Engineer: Which surface does this binder cover? The target is an Edaphobacter carboxypeptidase regulatory-like domain-containing protein.

Target: MNNQLSRVCLVLLACFSLFQTVSAETIRIRVLNVHNGRPVAHEKVSLYIRGEKGALDYITDIDGAFTVDLNPSTALLPSTEWWITCRTVNPTAPHLFSVDLIHNEGATDENTCGKAKSEVIRGTLTRVARKASLFENMAR

Starting binder, a 67-residue minibinder: GFTEEQLAKFAEFYSLFKNKYAAVLEELGLDPNKMDADEVDATIIRHYAKRAGLTEDQFRELLALAQ

A model of the two together, with the target as the first chain:
Amino acid sequence: MNNQLSRVCLVLLACFSLFQTVSAETIRIRVLNVHNGRPVAHEKVSLYIRGEKGALDYITDIDGAFTVDLNPSTALLPSTEWWITCRTVNPTAPHLFSVDLIHNEGATDENTCGKAKSEVIRGTLTRVARKASLFENMAR
Amino acid sequence: GFTEEQLAKFAEFYSLFKNKYAAVLEELGLDPNKMDADEVDATIIRHYAKRAGLTEDQFRELLALAQ
Repeated sequence: MNNQLSRVCLVLLACFSLFQTVSAETIRIRVLNVHNGRPVAHEKVSLYIRGEKGALDYITDIDGAFTVDLNPSTALLPSTEWWITCRTVNPTAPHLFSVDLIHNEGATDENTCGKAKSEVIRGTLTRVARKASLFENMAR
Repeated sequence: GFTEEQLAKFAEFYSLFKNKYAAVLEELGLDPNKMDADEVDATIIRHYAKRAGLTEDQFRELLALAQ
């Protein structure tokens, strides 16, 4: 009886381990200037993930973008220190972005601060931001 | 270098920028949500450098030193 139980447990553990592969989706996150649509290149972006402490830090490339592999159920908020997003939605709750939605449909901010177009591109989260004034940063 | 009067006015304006930035924006009719940051910065620098008896380059030099 103990040998049969041990063998069943080992088989179940092995089967469970085979089904425990990490599921991840590759998404692209990019930041554009709200006024002129130019990429916000070579800037640090911190991804805050719901239910996790701290942030994951990335540096945007020359196109203002980076890629990340995340579980599709992940909800995230990209943030920058020197670039400020336009607050166009109810500020009482931060708007989190679903990795699954980004991957399958794409997502973007509404640009209410400038004239740059922010297209919805499947697989890409597009953020629009303005550079903080030198004097805005002093006021902190 | 800089005269005592120039440095005193710069210190006064630096305090204004740190403590009452919203008032600076209102006085100059600036909206950082509708303007490029470089345009906001240039407008503020042009205005306050003139009031301090400084060139814009001198004002930028003092800003860099104060940070």

Analyst: It covers a helical stretch near the target's C-terminus, from L134 to A139, and neighbouring loops containing H35, C113 and R130 to S133. All structures and outcomes here are computed predictions, untested by experiment.

Engineer: Is predicted binding lower or higher after Y21A in the binder?

Analyst: Essentially the same. Y21, on helix 2, hydrogen-bonds to target S133 and lies against F135, E136 and A139. Alanine only grazes A139, but binder P32 now reaches target E136, perhaps compensating. The starting design remains the baseline.

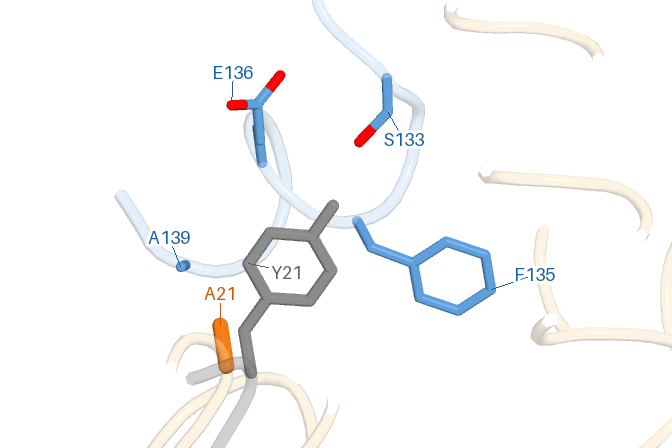
Y21A beside target S133, F135, E136 and A139, with the old side chain gray, the new one orange and target residues blue. The close-ups each come from a single predicted structure, whose polar contacts are dashed; only those that persist from model to model count as bonds in the text.

Engineer: Does the L63Q variant hold the target more tightly?

Analyst: Seemingly not; its predicted grip stays similar. On helix 4, leucine touches target F135 and M138, whereas glutamine touches L134 and F135. A backbone hydrogen bond to target F135 appears and one to H35 disappears, possibly an even trade. L63 stays.

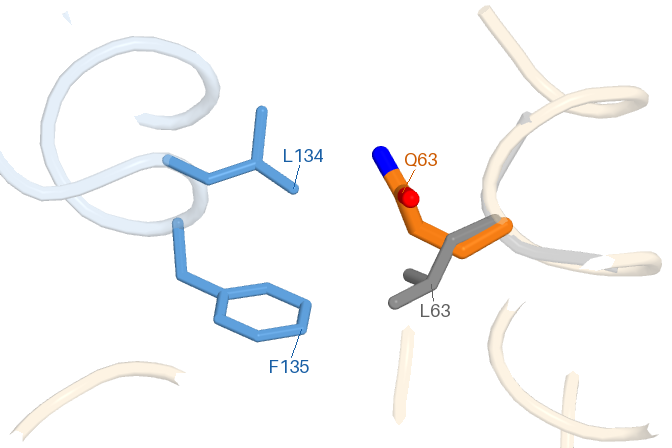
L63Q near target L134 and F135, with the old binder laid onto the new pose.

Engineer: In the model, does I44Y tighten or loosen the complex?

Analyst: It loosens it, leaving no reliable placement for the binder. I44, on helix 3, rests against target F135, and a longer, polar-tipped ring probably does not fit there.

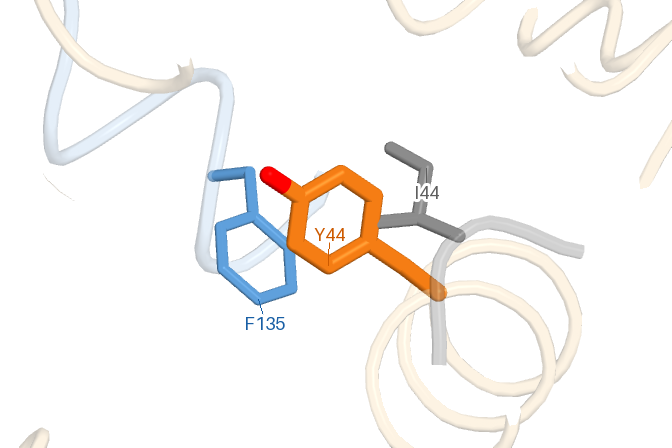
I44Y beside target F135.

Engineer: I'm planning to introduce M35A. What happens to binding?

Analyst: Predicted binding stays put. This loop residue loses its backbone hydrogen bond to target H35, while helix 1 gains contacts with target F135, M138 and A139, which may offset that. The baseline is unchanged.

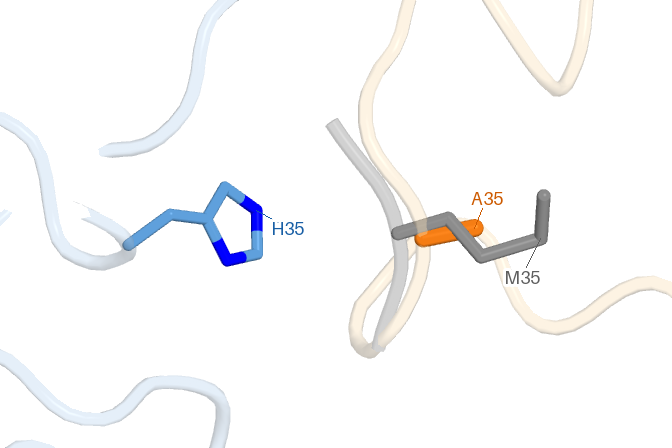
M35A near target H35.

Engineer: If we make Y21V, do we lose affinity?

Analyst: No, we gain predicted affinity, and this becomes the baseline. Valine gives up the hydrogen bond to target S133 but keeps touching F135 and A139, while binder P32 reaches target E136. Alanine also allowed that proline contact but lost F135, so valine may be small enough to make room yet large enough to reach the ring.

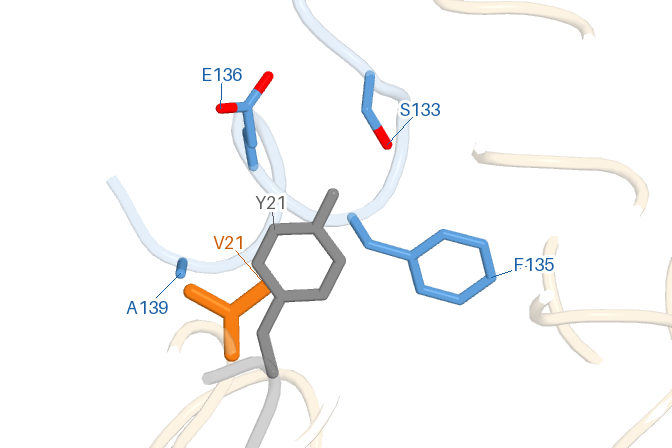
Y21V with target S133, F135, E136 and A139.

Engineer: Is binding lower or higher after Y14L?

Analyst: Lower, by the prediction. Y14, on helix 1, lies against target M138, which leucine hardly reaches. Binder F17 and K18 lose M138 too, and V21 loses target F135, suggesting that the tyrosine helps seat this whole side.

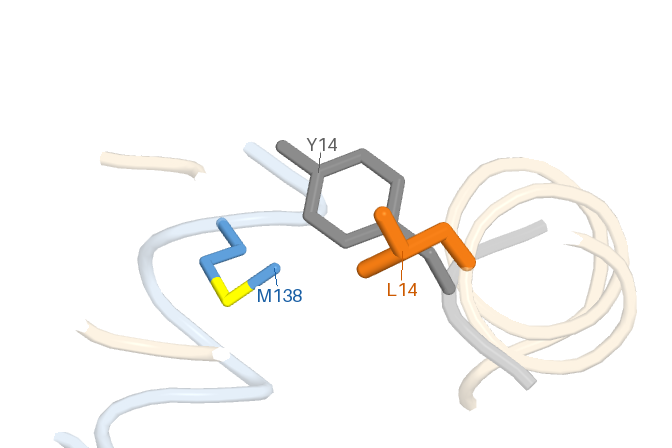
Y14L beside target M138.

Engineer: Does the D41N variant hold on more tightly?

Analyst: Seemingly not; its modelled grip loosens. D41, on helix 3, hydrogen-bonds to target S133 and the L134 backbone, and touches F135. Asparagine keeps the backbone bond but loses S133, possibly because a neutral amide is a weaker acceptor. Binder F17 and K18 also leave target M138. D41 stays.

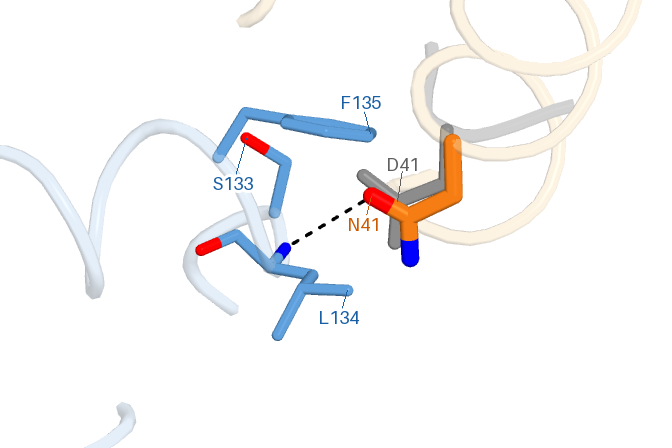
D41N with target S133, L134 and F135.

Engineer: In the model, does L25E tighten or loosen the complex?

Analyst: It tightens it, giving a new baseline with V21 and E25. L25, on helix 2, has no lasting target contact, while glutamate forms a salt bridge with target R87. Binder N33 also gains contacts with target H35 and R87. These gains apparently outweigh the nearby negative charge of target E136 and the loss of binder D41's hydrogen bond to target S133.

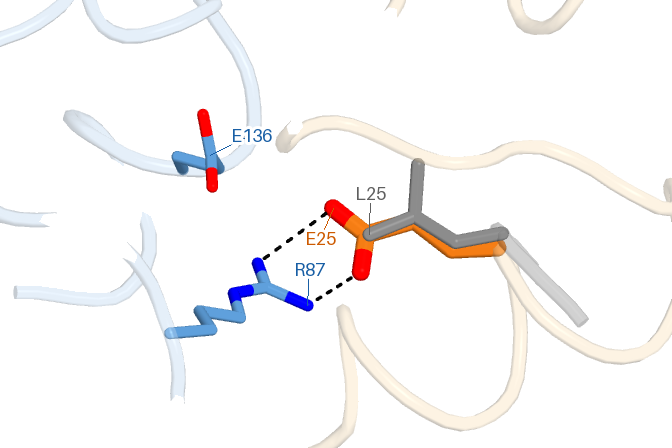
L25E near target R87 and E136.

Engineer: I'm planning to introduce D41K. What happens?

Analyst: Predicted binding decreases sharply, and the complex has no dependable arrangement. Aspartate sits against target S133, L134 and F135, bonded to the L134 backbone. Lysine is probably too long, and its amine cannot accept a hydrogen bond.

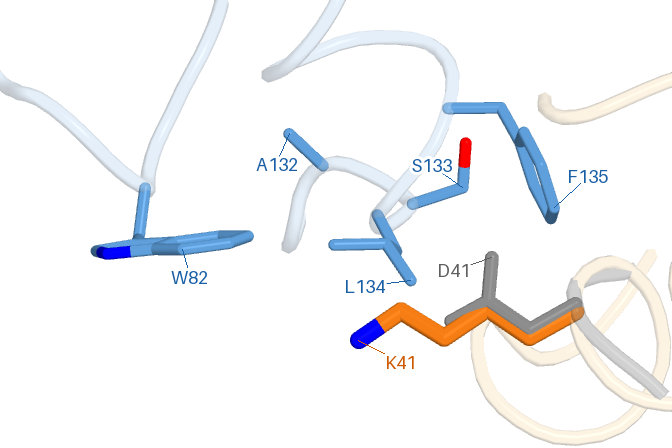
D41K laid onto the earlier design's pose, with target W82, A132, S133, L134 and F135.

Engineer: If we make D41E, do we lose affinity?

Analyst: Yes, predicted affinity falls. Glutamate still touches target L134 and F135 but loses S133 and the backbone hydrogen bond. The charge is unchanged, so the extra methylene likely misplaces the carboxylate.

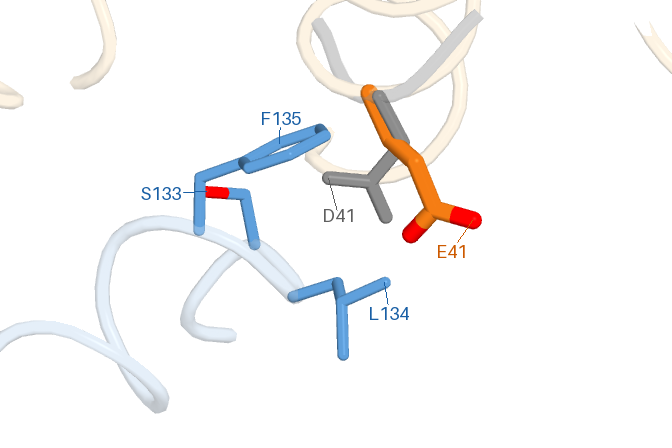
D41E beside target S133, L134 and F135.

Engineer: Is binding lower or higher after P32E?

Analyst: Much lower in the prediction. This loop proline touches target R87 and E136, and its backbone hydrogen-bonds to R130. Glutamate keeps that bond, adding a salt bridge to R130 and a hydrogen bond to S133. However, it brings negative charge beside target E136, and binder N33 loses its bond to target H35. Repulsion and a floppier loop may outweigh the additions.

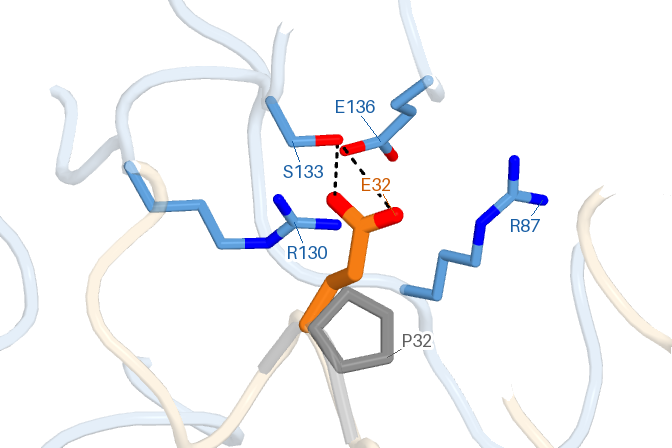
P32E among target R87, R130, S133 and E136.

Engineer: Does the F17L variant hold on more tightly?

Analyst: Seemingly not; its predicted grip loosens. F17, on helix 1, spans target F135 and M138. Leucine reaches only F135, and binder K18 loses M138 as well. The ring's breadth appears useful for covering both.

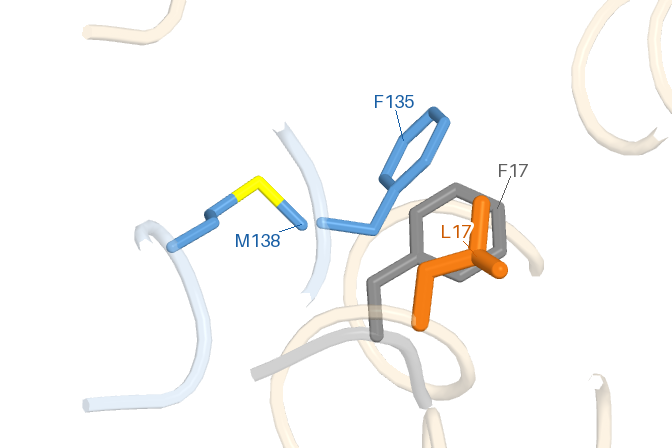
F17L with target F135 and M138.

Engineer: In the model, does N33W tighten or loosen the complex?

Analyst: It loosens it. In the binder's loop, N33 hydrogen-bonds to target R130, the R87 backbone and, through its own backbone, H35. Tryptophan touches target V34, I84, C86, C113 and R130 but keeps only the H35 bond, and binder E25 loses its salt bridge. The added surface apparently cannot replace that polar network.

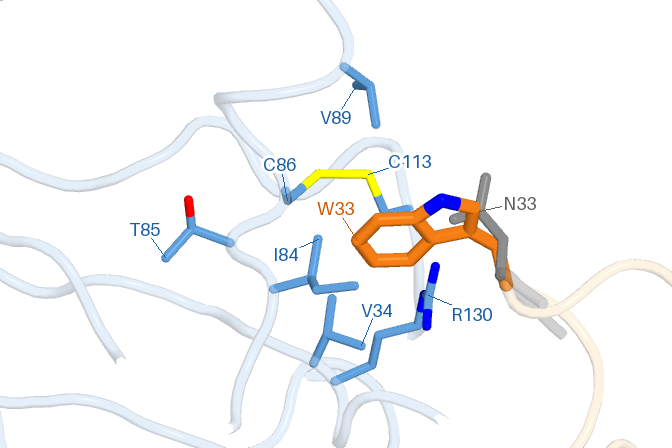
N33W among target V34, I84, T85, C86, V89, C113 and R130.

Engineer: I'm planning to introduce N33T. What happens to binding?

Analyst: Predicted binding drops steeply, and the binder's position becomes uncertain. Threonine is polar but shorter and branched near the backbone, so it probably cannot link target R87 and R130 as asparagine does.

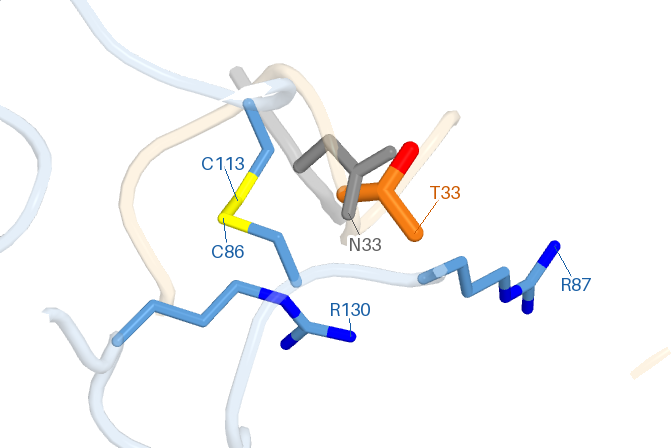
N33T near target C86, R87, C113 and R130.

Engineer: If we make D41I, do we lose affinity?

Analyst: Yes, predicted affinity falls heavily, with no trustworthy docking left. Although target L134 and F135 are hydrophobic, isoleucine cannot supply aspartate's hydrogen bond to the L134 backbone, and may bury that polar group without a partner.

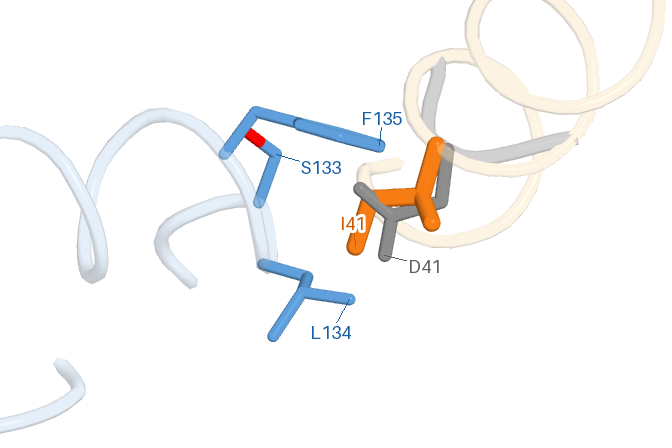
D41I laid onto the earlier design's pose, with target S133, L134 and F135.

Engineer: Is binding lower or higher after P32N?

Analyst: Far lower in the model, which finds no convincing fit in place of proline's contacts with target R87, R130 and E136. Asparagine is neutral, so repulsion cannot explain both failures here. Proline's ring probably holds the loop in shape.

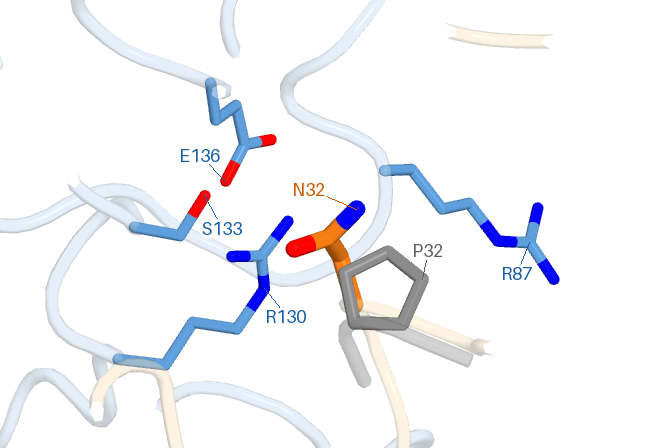
P32N with target R87, R130, S133 and E136.

Engineer: Does D41N hold on more tightly, now that the baseline has E25?

Analyst: Seemingly yes; predicted binding improves, and it becomes the baseline. Asparagine keeps target S133 contact and the L134 backbone bond, though it loses F135. Unlike in the earlier D41N design, binder F17 and K18 stay on target M138. With E25 present, aspartate has already lost its S133 hydrogen bond, so removing its charge may cost less. The contacts do not fully explain the gain.

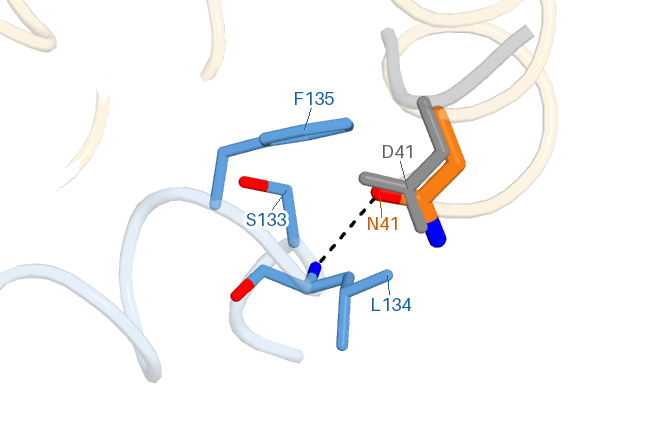
D41N beside target S133, L134 and F135.

Engineer: In the model, does F17Y tighten or loosen the complex?

Analyst: It loosens it. Tyrosine still touches target F135 and M138, but binder K18 loses M138, as it does with F17L. The hydroxyl may nudge helix 1, though the contacts leave the cause unclear.

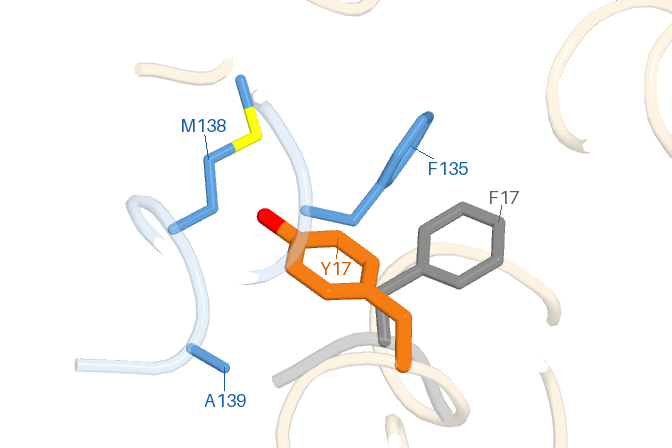
F17Y near target F135, M138 and A139.

Engineer: I'm planning to introduce K34L. What happens?

Analyst: Predicted binding decreases greatly. This loop lysine hydrogen-bonds to the backbone of target C113, which leucine merely brushes. Binder F17 and K18 lose target M138, and P32 loses target E136, suggesting that the lysine steadies the whole binder.

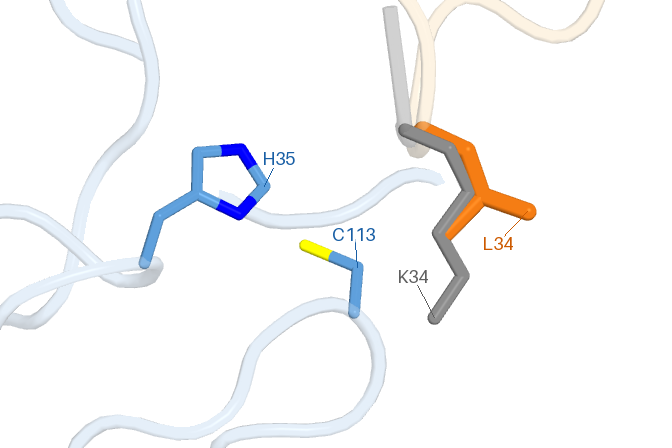
K34L near target H35 and C113.

Engineer: Which design comes out best overall?

Analyst: Y21V/L25E/D41N, predicted to bind far better than the start, with a confidently modelled interface.

Final binder: GFTEEQLAKFAEFYSLFKNKVAAVEEELGLDPNKMDADEVNATIIRHYAKRAGLTEDQFRELLALAQ

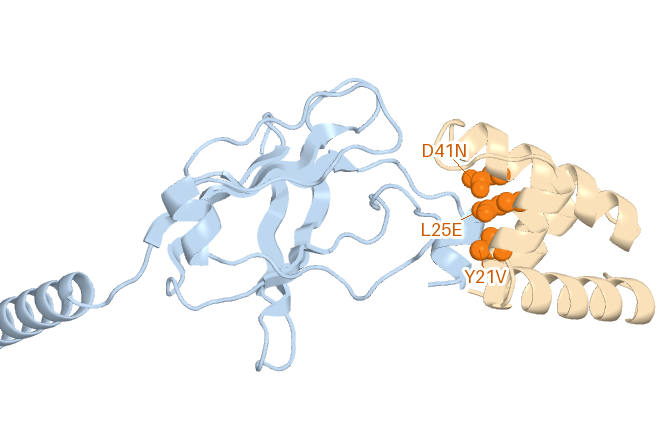
The final complex, target pale blue and binder pale orange, with side chains that differ from the start as orange spheres.

Engineer: So what does this target want from a binder?

Analyst: The predictions favor hydrophobic cover for target F135 and M138: binder Y14 and F17 as aromatic rings, with compact V21 and I44 alongside. Position 63 tolerates glutamine, and 35 tolerates alanine. The target's loops favor precise polar partners: binder E25 for target R87, N33 for H35, R87 and R130, and K34 for the C113 backbone, with P32 probably shaping the binder's loop.

Position 41 needs a short hydrogen-bonding side chain facing the target L134 backbone, with asparagine preferred over aspartate only once E25 is present. The predictions advise against long or hydrophobic residues there, tyrosine at 44, leucine at 14, 17 or 34, a hydroxyl on F17, and replacing P32 or N33, even when the replacement adds contacts.